User: The target is a UspA domain-containing protein from Poaceae.

Target sequence: MDMDGEVALPEGRRILVAVDESDESVQALRWCLGTFFAARGAGDTIILLYVRPAPPAYSVLDASGYLFADEVTSAIDRYSREVADAVVEKAHKLCTLYGKEMGEDDHEMKVEVKVAVGDSRSVICQMVDKLGADPLVMGSHGYGFFKRALLGSVSDYCLRNASCPVLIVKSQHE

Starting minibinder: VSEEQLDFDPNIPIYIYLPNGLVIFALVPDDADFQRRFLRFQYRRARRAGYHLRVFEYPDRVEIIVE

Model: Every structure and outcome here comes from computational prediction, with nothing measured in a lab.

User: Say the first trial puts L27->R into the binder. Gain, loss, or no real change in predicted binding?

Model: A predicted gain. On the binder's second strand, arginine keeps leucine's contact with target L159 and its backbone pairing with target V166. It adds a hydrogen bond to the L159 backbone, which may explain the benefit. This variant becomes the parent for further edits.

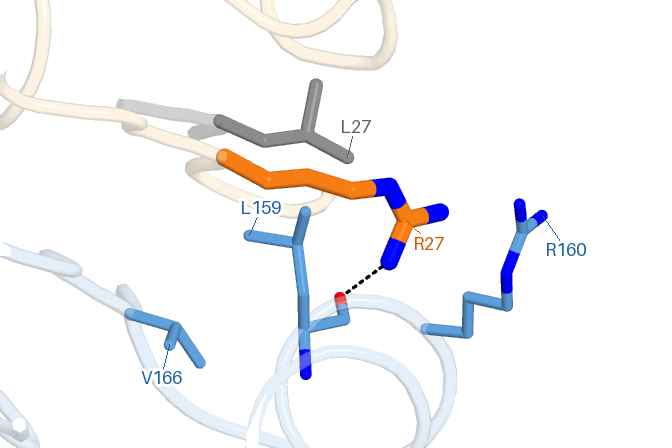
L27->R beside target L159, R160 and V166, with the old side chain gray, the new one orange and target residues blue. Only one of the repeated predictions is pictured each time, with dashes for its possible hydrogen bonds; the discussion ignores those that don't recur across predictions.

User: How would you classify L22->K: enhancing, neutral, or detrimental?

Model: Strongly detrimental in the prediction, so the parent stays. L22, on the second strand, nestles against target Q27, W31 and V169. With lysine, the binder cannot be placed reliably, probably because a charge suits this largely hydrophobic patch poorly.

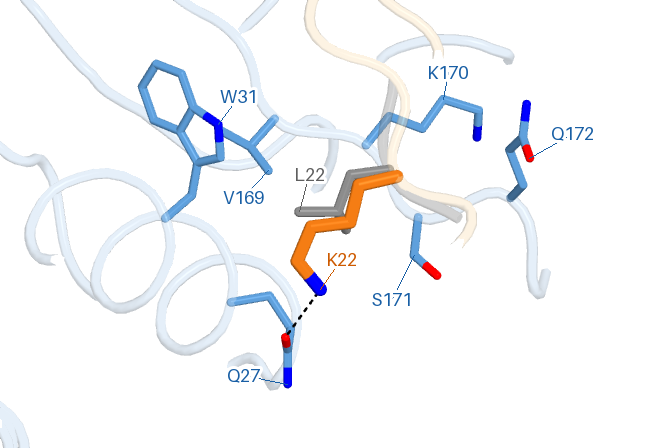
L22->K with target Q27, W31 and V169.

User: Does R45->F help or hurt?

Model: It is predicted to hurt, and is dropped. R45, on the binder's helix, hydrogen-bonds to target T35. Phenylalanine cannot make that bond and only grazes target G34, suggesting this spot prefers a polar partner.

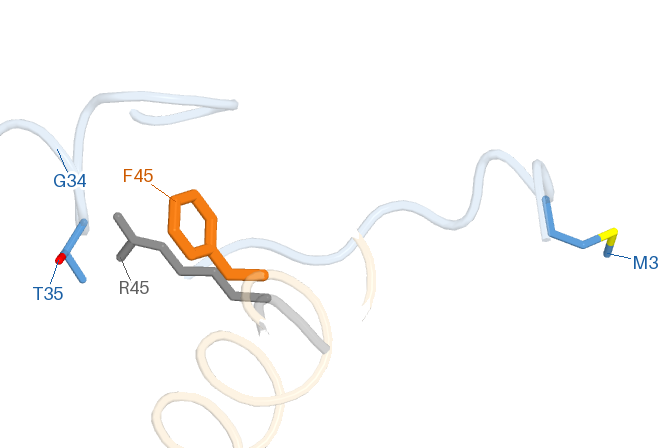
R45->F near target G34 and T35.

User: Suppose we make F38->D. Gain, loss, or no real change?

Model: A predicted loss, so F38 stays. Its ring reaches from the helix to target L9, W31 and L167. Aspartate instead forms a salt bridge with target R13, apparently too little to repay the hydrophobic contacts. Binder F34 also loses target P165, and binder R45 its bond to target T35.

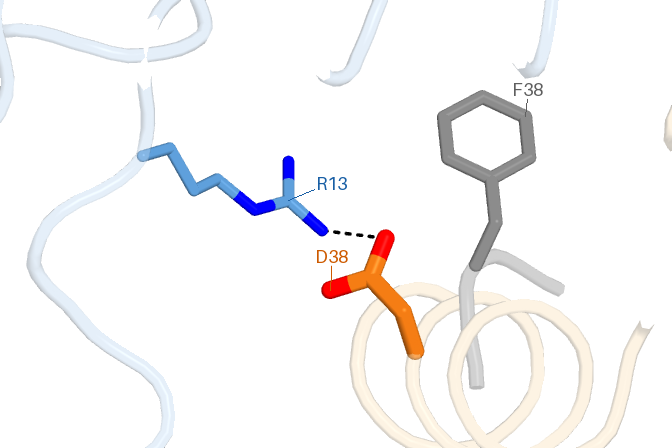
F38->D near target R13, with the old binder overlaid on the new pose.

User: Is R48->Y enhancing, neutral, or detrimental?

Model: Neutral, as modelled, and the parent is unchanged. Binder R48, on the helix, only brushes target D4, and tyrosine finds no lasting partner, so little seems to be at stake.

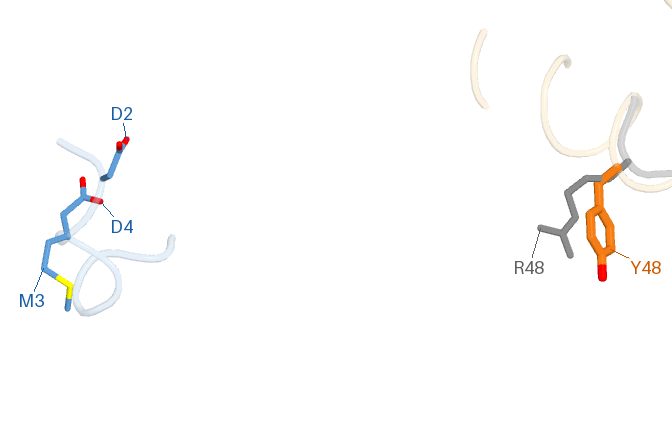
R48->Y with target D2, M3 and D4.

User: Do G21->D, R27->L and P29->V together help or hurt?

Model: They are predicted to hurt badly, and none is kept. On the second strand, D21 retains the backbone bond to target Q172 and adds a hydrogen bond to target H173, while L27 gives up the bond to target L159. In the following loop, proline rests on target C164, whereas valine only skims it and A162. Undoing the first trial probably contributes, but the three shares cannot be separated.

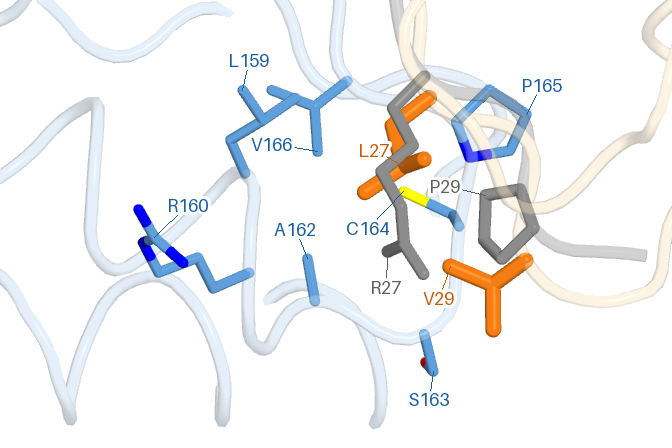
R27->L and P29->V near target L159, A162 and C164.

User: With R44->I, is there a gain, a loss, or no real change?

Model: A computed loss, so the parent stands. Neither side chain at this helix position touches the target steadily in this comparison, so the contacts do not explain it.

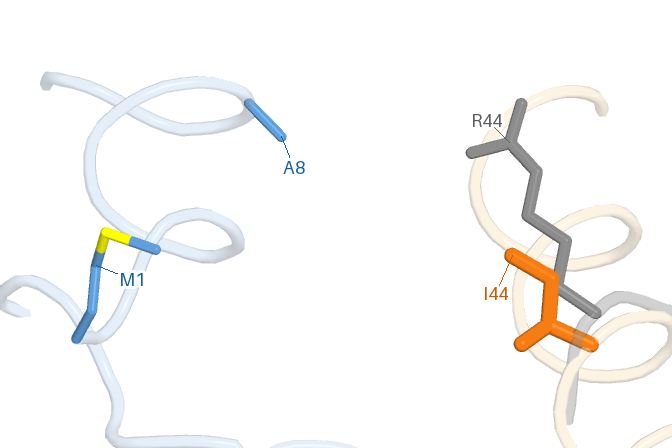
R44->I with target M1 and A8.

User: How would you classify R27->D?

Model: Strongly detrimental to predicted affinity, and discarded. Arginine lies along target L159 and donates a hydrogen bond to its backbone, while the aspartate variant has no dependable placement. A short, negative side chain is plausibly a poor partner for a backbone carbonyl.

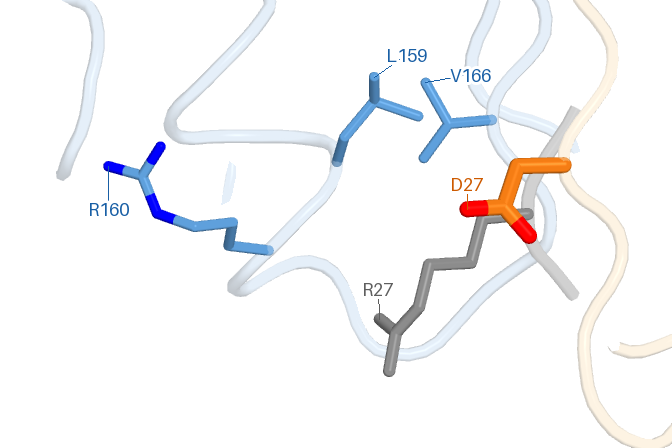
R27->D with target L159, R160 and V166.

User: Does combining D31->L, F34->Y and R44->H help or hurt?

Model: It hurts greatly in the prediction, so the parent remains. Binder D31, in the loop, just reaches target P165, helix residue F34 sits against target P135 and P165, and binder R44 has no steady partner. The variant's position is too uncertain to blame any one edit.

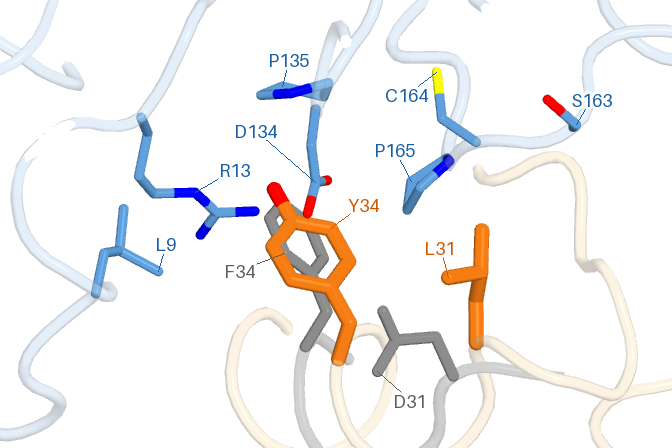
F34->Y and D31->L near target D134, P135 and P165.

User: Say we introduce Y17->E, F38->K and R48->Y. Gain, loss, or no real change?

Model: A large predicted loss, and all are dropped. In the parent, first-strand Y17 leans on target Q172, and F38 meets target L9, W31 and L167. The variant yields no reliable complex. Since R48->Y alone is neutral, suspicion falls on the new charges, particularly lysine facing that hydrophobic cluster.

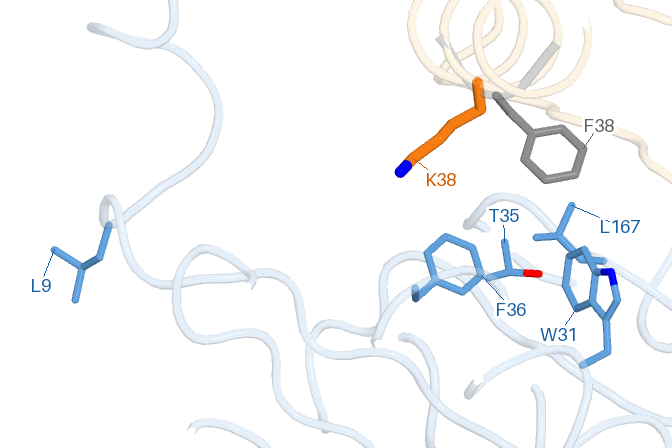
F38->K with target L9, W31 and L167.

User: Are F25->K, R27->V and F41->I jointly enhancing, neutral, or detrimental?

Model: Severely detrimental, as computed, leaving the parent in place. Binder F25 touches target L150, L151, I168 and K170, binder R27 bonds to target L159, and the helix's F41 covers target L9 and T35. No trustworthy arrangement emerges after the edits. Added charge, a missing hydrogen bond donor and a smaller side chain could all contribute.

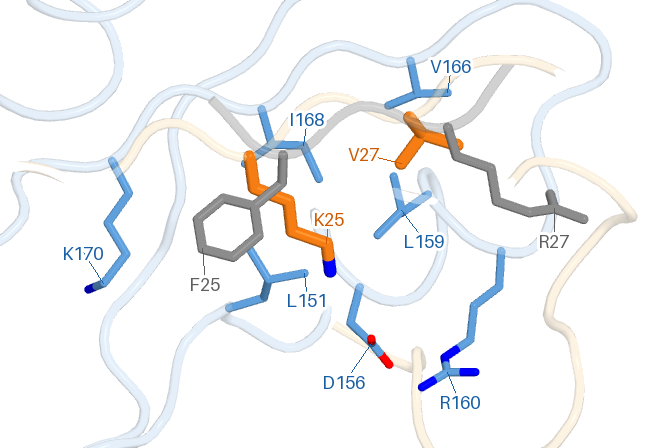
F25->K and R27->V near target L151, L159 and I168, with the variant overlaid on the parent's pose.

User: Do V23->T, F25->I and R48->E help or hurt?

Model: They help greatly in the prediction, and all three enter the parent. T23 and I25 keep their backbone bonds to target K170 and I168, but position 23 stops resting on target Q172, and isoleucine touches less than the ring does. Binder E48 has no steady partner. Elsewhere, binder L22 gains a backbone hydrogen bond to target Q172, while binder R45 loses its bond to target T35. Threonine and isoleucine both suit strands, but the contacts neither explain so large a gain nor single out an edit.

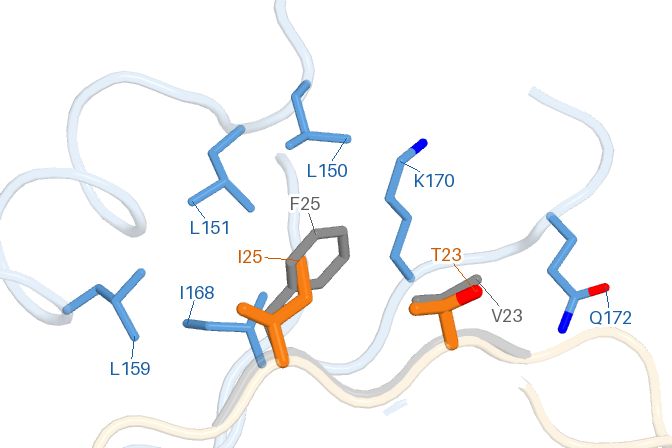
F25->I and V23->T beside target I168, K170 and Q172.

User: Suppose we add V28->F. Gain, loss, or no real change?

Model: A predicted gain, carried into the parent. In the loop after the second strand, valine touches target P165. Phenylalanine also reaches target L167, probably burying more hydrophobic surface. Binder I25 shifts its side-chain contact from target I168 to L151, and binder D31 settles against target P165, though near the like charge of target D134.

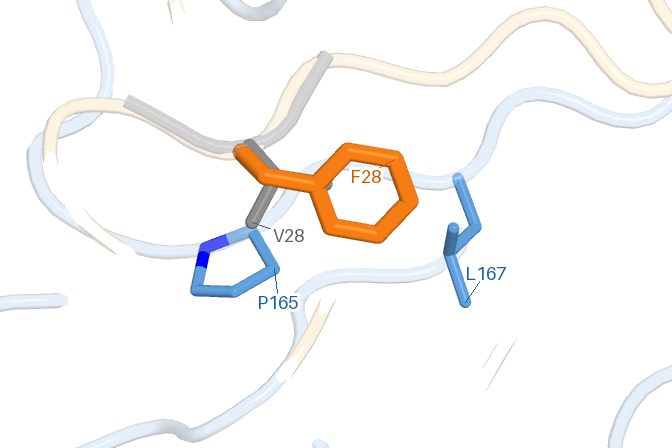
V28->F with target P165 and L167.

User: Is I24->M enhancing, neutral, or detrimental?

Model: Detrimental, as modelled, so I24 stays. This second-strand isoleucine contacts target W31 and V169, while methionine keeps only W31. Binder L22 also loses W31 and its bond to target Q172, and binder R45 its bond to target G34. A compact, branched shape seems to fit better.

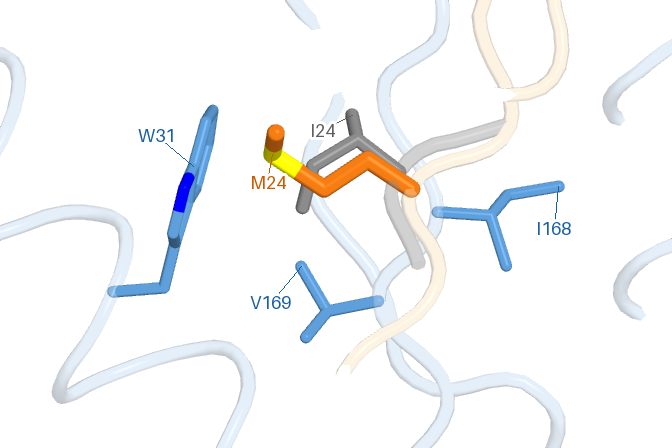
I24->M beside target W31 and V169.

User: Does the set T23->W, I25->F and A26->I help or hurt?

Model: It is predicted to hurt badly, and is not kept. Yet each larger strand residue touches more: W23 lies against target L150, K170 and Q172, F25 regains its broad contacts, and I26 presses on target L167, which alanine hardly reaches. Meanwhile binder F28 loses L167, binder D31 loses target P165, and binder L22 loses its bond to Q172. The combined bulk may displace useful neighbors.

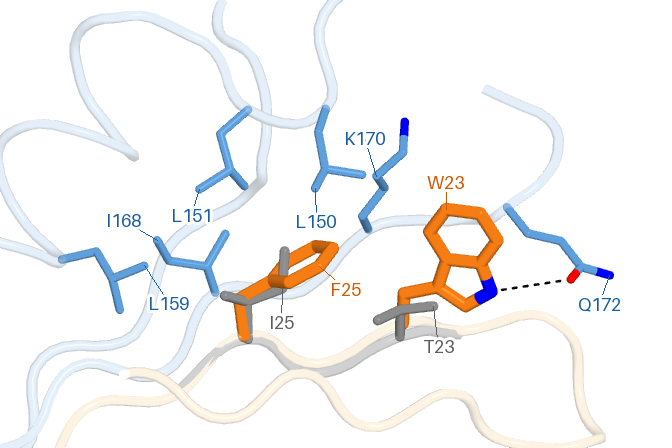
I25->F and T23->W near target L150, L151, K170 and Q172.

User: Say we make Y15->R, L22->I and T23->I. Gain, loss, or no real change?

Model: No real change is predicted, so the parent stays. On the first strand, R15 reaches target L150, where tyrosine has no steady contact. Binder I22 keeps target W31 but loses Q27, V169 and the bond to Q172. Binder I23 trades its hydrogen bond to target Q172 for nonpolar contact with it and K170. These shifts may cancel out.

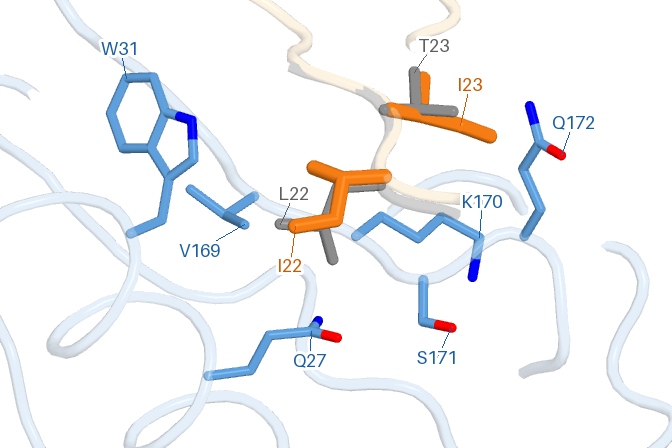
L22->I and T23->I with target W31, K170 and Q172.

User: Which design ranks best overall?

Model: The one carrying V23->T, F25->I, L27->R, V28->F and R48->E. It ranks far above the start, with a confidently predicted interface.

Final sequence: VSEEQLDFDPNIPIYIYLPNGLTIIARFPDDADFQRRFLRFQYRRAREAGYHLRVFEYPDRVEIIVE

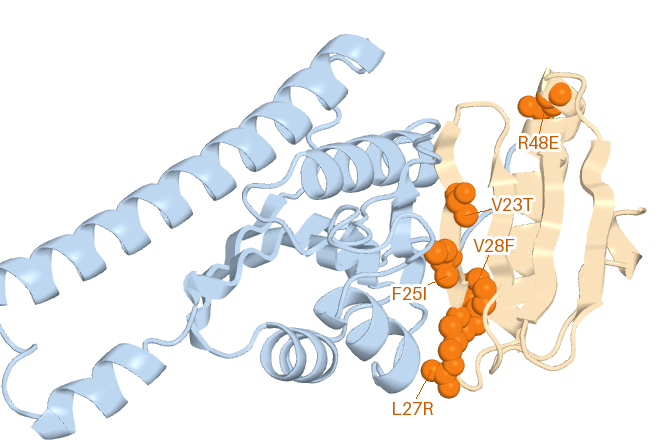
The whole final complex, with the target pale blue, the binder pale orange and side chains that differ from the start as orange spheres.

User: What does this target want from a binder?

Model: The predictions favor a strand whose backbone pairs with target V166, I168, K170 and Q172. Along it, they favor branched hydrophobic residues at binder positions 22 and 24 against target W31 and V169, and arginine at 27 bonding to the backbone of target L159 and R160. Modestly sized T23 and I25 fit the strand, though they are only assessed alongside other edits.

Beyond the strand, the favored binder sets aromatic F28, F34, F38 and F41 over the target surface around L9, W31, P165 and L167, with binder R45 donating a hydrogen bond near target G34. The predictions argue against lysine at binder position 22, aspartate at 27 or 38, hydrophobic replacements for R44 or R45, and enlarging 23, 25 and 26 together.